Side-chain preferences of a minibinder against a bacterial thioesterase

The target is a thioesterase from Gammaproteobacteria, or possibly one domain of it. The site centres on the edge of a β-strand, flanked by a helix, several loops and the amino terminus.

Target sequence: MKTTRHHERFPDLEQLRELPVQLDYVIPPEWEDRNGHVNVQFYLALFELGGWKVLEEAGVDEDWFRRHAYSFFDLEHHLHYLAEIRVGERVTTYNRVVGRSAKRFHGMYYIVNKTRGRLAGTLEYISNGVDMNLRRTAPMPDELSRALDRLHAAHQRLSWAPQLCGLMAS

Starting minibinder, 63 residues: HIEYKARVVIDFSPEFLEEYGDEKLLREFLEAYLEYLKNKGFSAESLEEFYQAAEEFFKRRRR

Structure prediction before any mutation:
């Protein structure tokens, strides 16, 4: 566990707006800690609620994963907690494909506090694909891998490079 | 069964810590995340290492 230094090159909000918004959400009172802040564990919930709208529009949604008995399990997390979020504030989230192999996906999630105009958190991760019937790692089915490759190509055309820890490989 | 090897790094910015620097709140978060890691099947050795790193983090902040 480390304290992040300000010299890291996180994207600014204009750069993040080049990505589609995944979640646009007003923080509910149920998420409040004793001091009026969002409890820090709910940053993880914001990452999870965001989803991947482009995959869903391509037919790779929760039902698709269930029908194919395929799931992703996270192996590596690098979280940055950057700015506060309070009840009643508006957040938007964004997802970026960094890369993939046959069995692994490397991604980045972003949380923006729109009310305060601040990047509030990031999550860099590696996920491993799993055949849920066999309960072991397995290559991505073709429909998923093609959808991810289209997304990755689109994300490679962005004007900015993602801030990466340098310790993850897909 | 699934063999599960995982690595977690958590970085807090100085600005974030000014707002969330209450040790009690940070401990509540770390306990919740530790519980999440247990549910993901982290080995007892890995969880102990994470816990020790968290305690060292708090010790350094108190100085």

All structures and effects on binding described here are computed predictions, not laboratory measurements.

The binder has one strand and three helices. Its strand pairs with the target backbone from Leu75 to Tyr81 and, on its other edge, with target Lys2 and Thr4, while its helices cover the surface around target Val40 and Tyr81. Each step alters the baseline, the best design so far. Changed residues always belong to the binder, and the partners they touch belong to the target.

The first step, I2N, replaces a loop isoleucine resting against target Val130 and Arg135. Incorporating it is predicted to leave affinity about the same, and the baseline stays. Asn2 finds no lasting partner, which suggests that the original contacts contribute little.

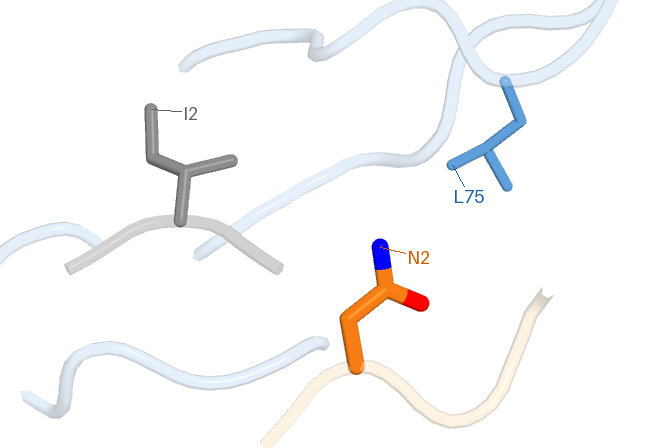
I2N near target Leu75, with the old binder laid onto the new pose, the old side chain gray, the new one orange and target residues blue. Dashes in these pictures mark polar contacts in a single prediction; the text counts only contacts that most of the models share.

V9S alters a strand valine that lies against target His78 and pairs with the backbone of His77 and Leu79. With it in place, the binder is expected to match the baseline. Ser9 keeps the pairing and hydrogen-bonds to His78, so a polar contact may compensate for the lost packing.

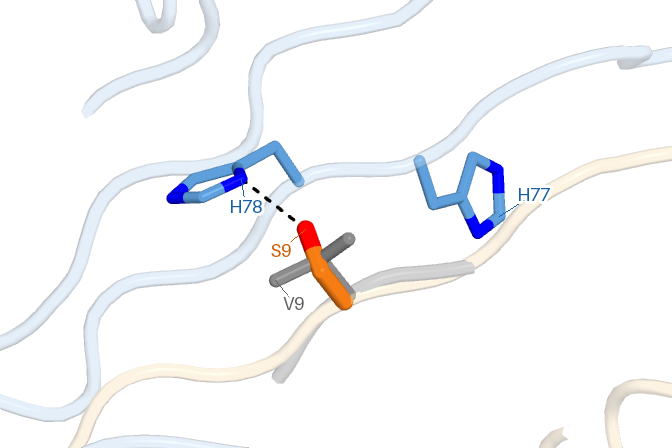
V9S beside target His77 and His78.

Y4F+F16P+Y36F changes three aromatic residues. Binder Tyr4 touches target Phe73 and Leu75, Phe16 sits among Val40, Tyr43 and Tyr81 to Ala83, and Tyr36 meets His77. With these changes, predicted binding weakens greatly, and no reliable pose emerges. Proline removes a well-packed ring and may distort the first helix, but its effect is not isolated.

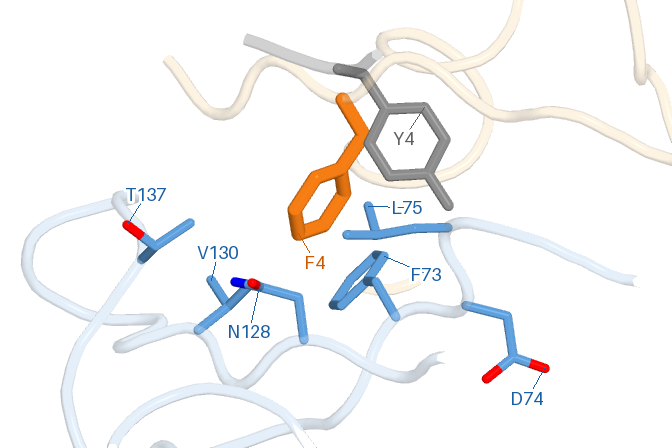
Y4F with target Phe73, Leu75, Val130 and Thr137.

D11Y replaces a strand aspartate that hydrogen-bonds to target His78, touches Lys2, Thr4 and His80, and lies near the like-charged Glu8. Modelled binding with D11Y holds. Tyr11 retains the backbone pairing and the His80 contact but loses the bond to His78, and binder Arg7 loses its salt bridge to Glu76. Relief of repulsion may offset these losses.

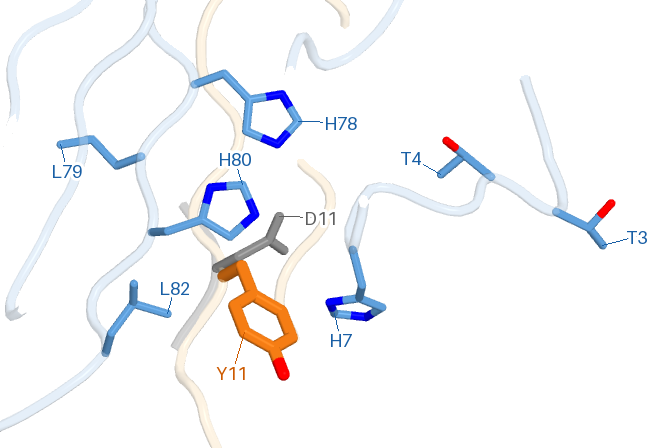
D11Y among target Thr4, His78, His80 and Leu82.

D11Y+L25E combines that change with one in the second helix, where Leu25 only grazes target Asp33 to Asn35. Incorporating the pair is not expected to alter affinity appreciably. Tyr11 also reaches Leu82, and binder Asp22 gains a salt bridge to Arg34. Glu25 hydrogen-bonds to Asn35 but approaches the acidic Asp33, so gains and costs may cancel.

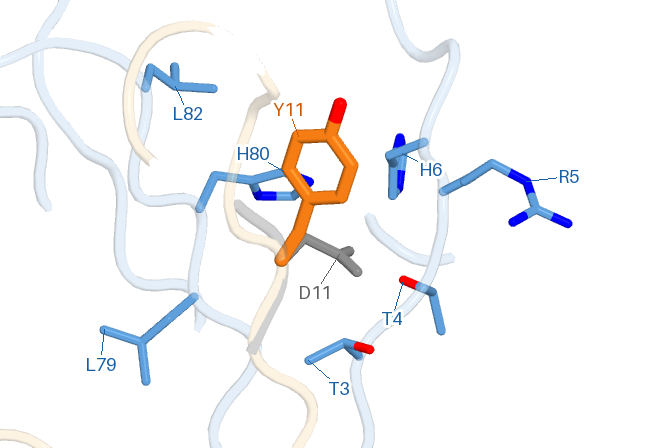
D11Y with target Thr4, Leu79, His80 and Leu82.

I10V+L37M+R60E is also made on the starting design. Binder Ile10 contacts target Leu79, Tyr81 and the Lys2 backbone, Leu37 in the second helix has no stable partner, and Arg60 in the third brushes Met1. With these in place, the binder is predicted to outperform the baseline, and all three are carried forward. Val10 keeps the Tyr81 contact, Met37 reaches His77, and Glu60 has no persistent partner. A smaller strand residue and a flexible methionine may ease packing, though the credit cannot be divided.

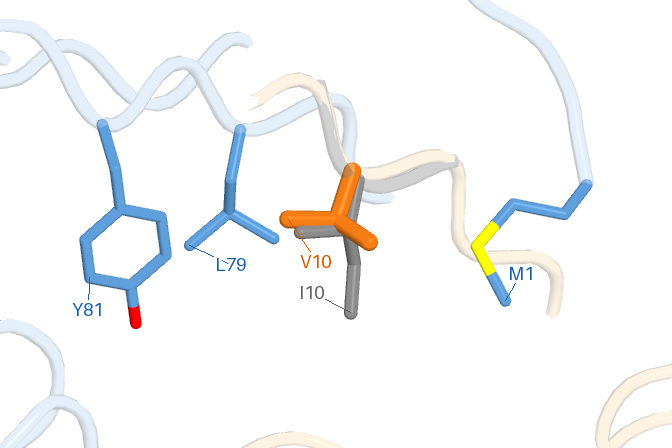
I10V beside target Met1, Leu79 and Tyr81.

D11E lengthens the strand aspartate, whose side chain now bonds to target His78 and touches His80. With this change, predicted binding improves, and Glu11 joins the baseline. It keeps those contacts, reaches Lys2 and hydrogen-bonds to Thr4. The extra methylene probably lets the same charge span the target's strand and amino terminus.

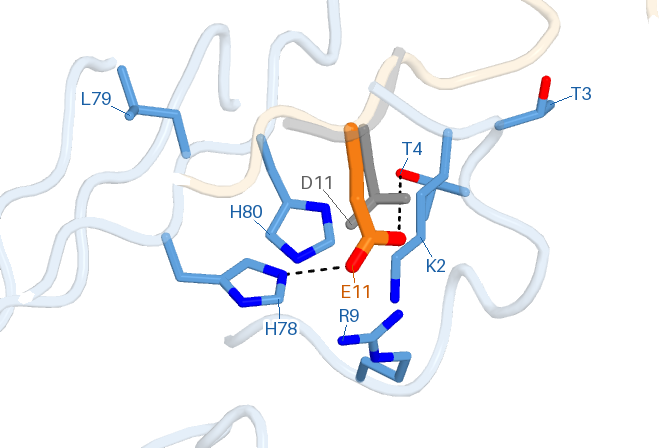
D11E among target Lys2, Thr4, His78 and His80.

In I2L+E15G+F42L, the original Ile2 touches target Phe73 and Arg135, Glu15 forms a salt bridge with Arg118, and the loop residue Phe42 skims Asp74 and His77. Computed binding with this set worsens sharply. Leu2 keeps its neighbours and adds Val130, whereas Gly15 and Leu42 make no lasting contact. The missing salt bridge, a helix loosened by glycine and the lost ring could each contribute.

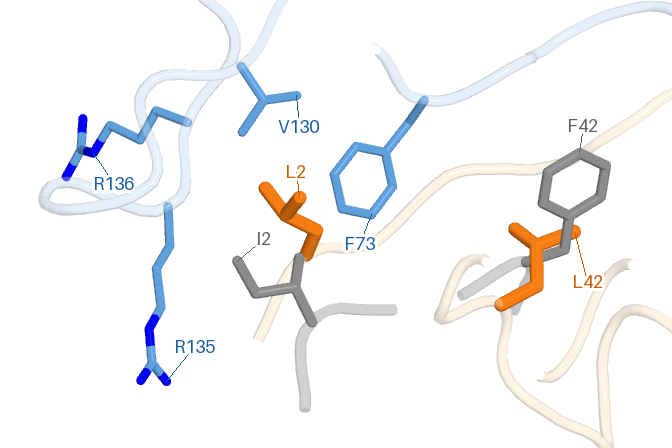
I2L and F42L, with the old binder laid onto the new pose and target Phe73, Val130 and Arg135 drawn.

F12M+Y36F+K40R acts on two regions. Binder Phe12 lies against target Met1 and Tyr81, while in the second helix Tyr36 hydrogen-bonds to Glu48 and Lys40 forms a salt bridge with it. Incorporating the set is predicted to reduce affinity greatly. Met12 loses Met1, Phe36 packs without the hydrogen bond, and Arg40 turns to Asp74. A looser hold on the amino terminus and the loss of polar partners for Glu48 are both plausible causes.

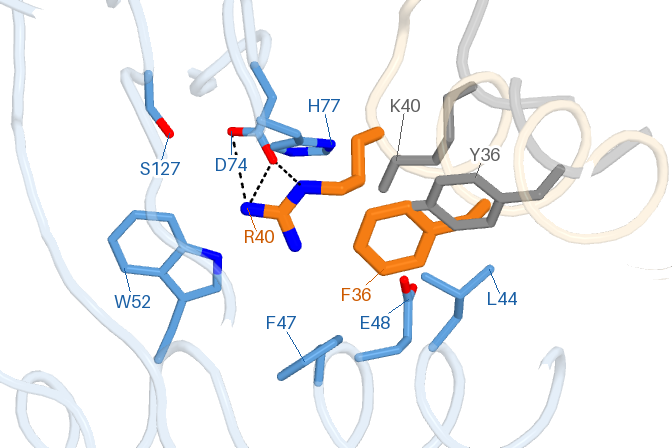
Y36F and K40R with target Leu44, Phe47, Glu48, Asp74 and His77.

Y36F alone removes the hydroxyl that bonds to target Glu48 from a ring lying on Leu44 and His77. With it in place, the modelled binder roughly matches the baseline. Phe36 still touches all of these residues, so the hydroxyl appears dispensable, and the preceding loss more likely involves F12M or K40R.

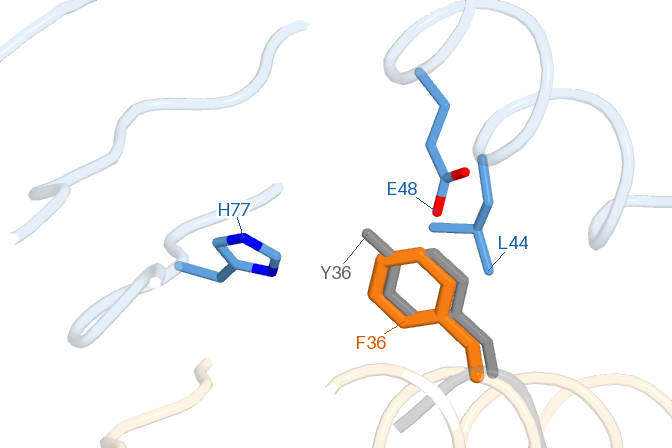
Y36F against target Leu44, Glu48 and His77.

F16I+Y36F adds a change at Phe16, which covers target Val40 and Tyr81 to Ala83. With the pair, predicted binding weakens. Ile16 no longer reaches Val40, and Phe36 leaves His77 while gaining Phe47. Since Y36F alone is neutral, the likely cause is that the shorter, branched isoleucine cannot bridge the target's helix and strand as the ring does.

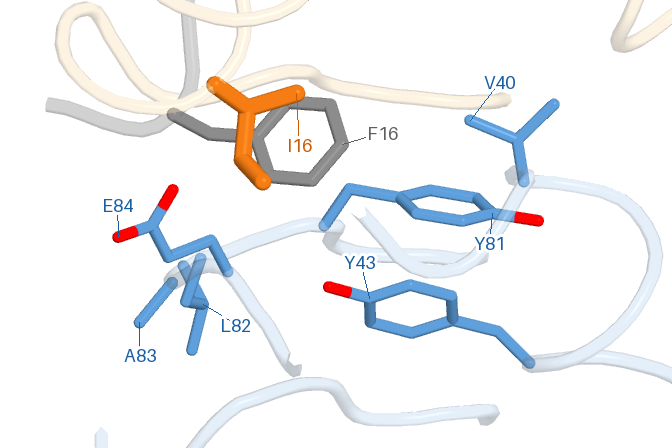
F16I among target Val40, Tyr43, Tyr81, Leu82 and Ala83.

R7L+F12H changes both ends of the binder strand, where Arg7 forms a salt bridge with target Glu76 and Phe12 touches Met1 and Tyr81. Predicted binding with this pair worsens greatly. The binder cannot be placed with confidence, so contacts offer no explanation. A polar histidine may suit this hydrophobic spot poorly, although R7L could share responsibility.

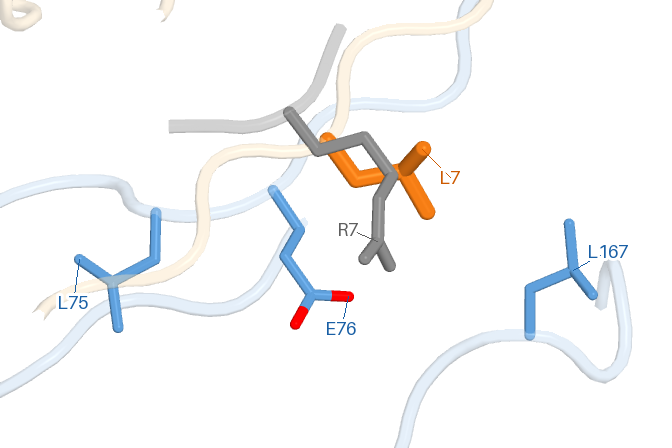
R7L with target Leu75, Glu76 and Leu167.

R7Q+V9L replaces the same arginine and enlarges the valine beside target His78. Incorporating both is expected to leave affinity essentially unchanged. Gln7 loses the salt bridge, Leu9 adds a contact with Lys2, and both keep their backbone bonds. Strand pairing seems to matter more here than the particular side chains, which also shifts suspicion towards F12H in the previous step.

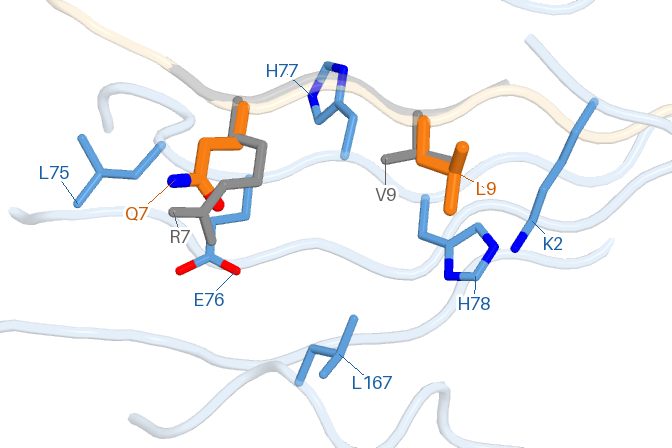
R7Q and V9L with target Lys2, Glu76, His77 and His78.

A6I+L25E+Y36F alters a loop alanine touching target Leu75, a leucine just reaching Asn35, and the tyrosine bonded to Glu48. With these in place, the binder is predicted to fall far below the baseline, and its position is uncertain. L25E and Y36F each appear in neutral steps, so crowding by Ile6 is a reasonable but unconfirmed explanation.

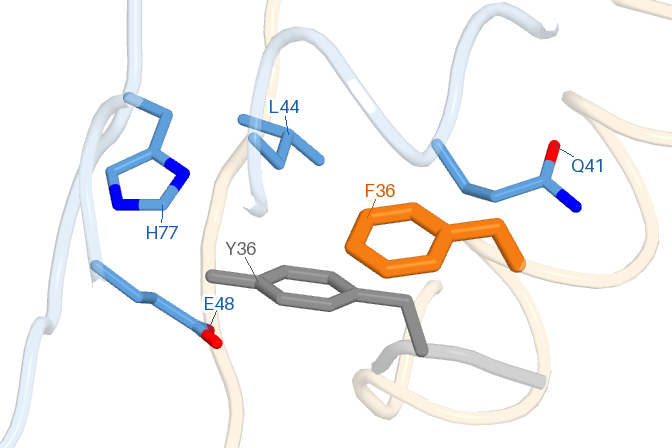
Y36F with target Gln41, Leu44, Glu48 and His77.

V10I+A54M enlarges two residues that touch target Met1, with Val10 also meeting Leu79 and Tyr81. With these changes, computed binding weakens. Met54, in the third helix, stays on Met1, but Ile10 loses that contact and binder Ala32 leaves Gln41. The added bulk may overfill the space around the target's amino terminus.

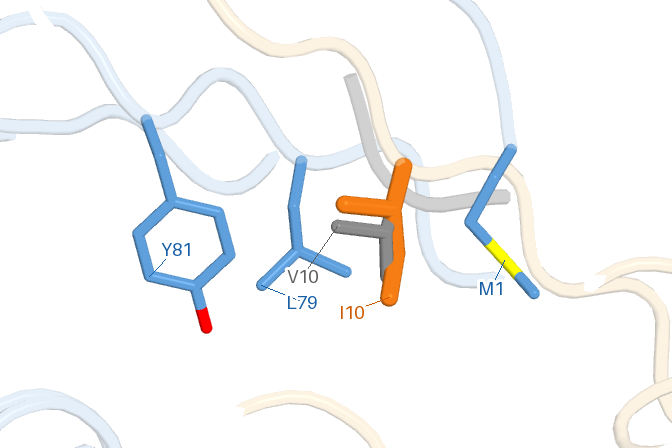
V10I beside target Met1, Leu79 and Tyr81.

R7E+F29Y reverses the charge facing target Glu76 and adds a hydroxyl to a second-helix ring touching Met1, Val40 and Tyr81. Predicted binding with the pair improves, and both changes enter the baseline. Tyr29 keeps those contacts, adds Leu44 and hydrogen-bonds to Tyr81, while Glu7 retains only backbone pairing with His77. The contacts point to the tyrosine as the source of the gain, but neither change is tested alone.

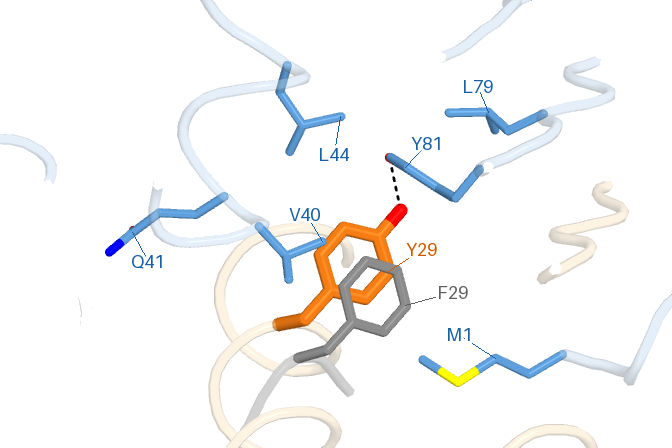
F29Y among target Met1, Val40, Leu44 and Tyr81.

Y29M exchanges that tyrosine, bonded to target Tyr81, for methionine. Incorporating it is predicted to reduce affinity greatly. Met29 still touches Met1, Val40 and Tyr81 but loses Leu44 and the hydrogen bond. A flexible chain probably fills this space less well than a rigid ring with a polar tip.

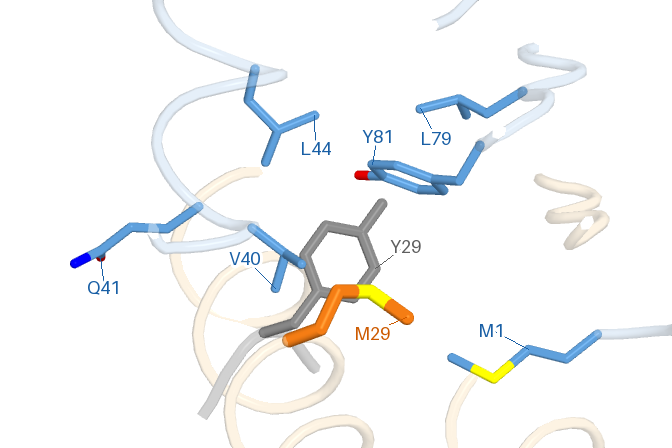
Y29M among target Met1, Val40, Leu44 and Tyr81.

The best design carries R7E+I10V+D11E+F29Y+L37M+R60E. Its interface is modelled with confidence, and it is predicted to bind far better than the starting design.

Final sequence: HIEYKAEVVVEFSPEFLEEYGDEKLLREYLEAYLEYMKNKGFSAESLEEFYQAAEEFFKERRR

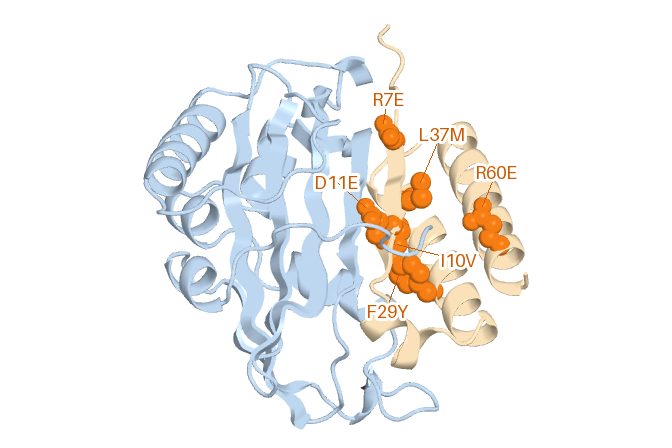
The whole final complex, with the target pale blue, the binder pale orange and side chains that differ from the start as orange spheres.

Against this target, the predictions favor a binder whose residues 7 to 13 pair with the target backbone from His77 to Tyr81 while also holding the amino terminus. Binder positions 7 and 9 accept varied side chains as long as that pairing survives. Position 10 does best with valine in the combinations tried, and position 11 with a glutamate long enough to reach both target Lys2 and His78.

Around the strand, the predictions favor aromatic side chains gathered on target Tyr81: binder Phe12, which also covers Met1, Phe16, which extends to Val40, and Tyr29, which adds a hydrogen bond. Either tyrosine or phenylalanine serves at binder position 36. The best design also places Met37 in the second helix and keeps salt bridges from Glu15 to target Arg118 and from Lys40 to target Glu48, although their separate worth is unknown. The clearest thing to avoid is trading the ring at position 29 for a flexible chain. With less certainty, because the changes come in groups, the predictions also disfavor replacing Phe12 or Phe16, putting glycine or proline at positions 15 and 16 respectively, and adding bulk at binder positions 6, 10 and 54.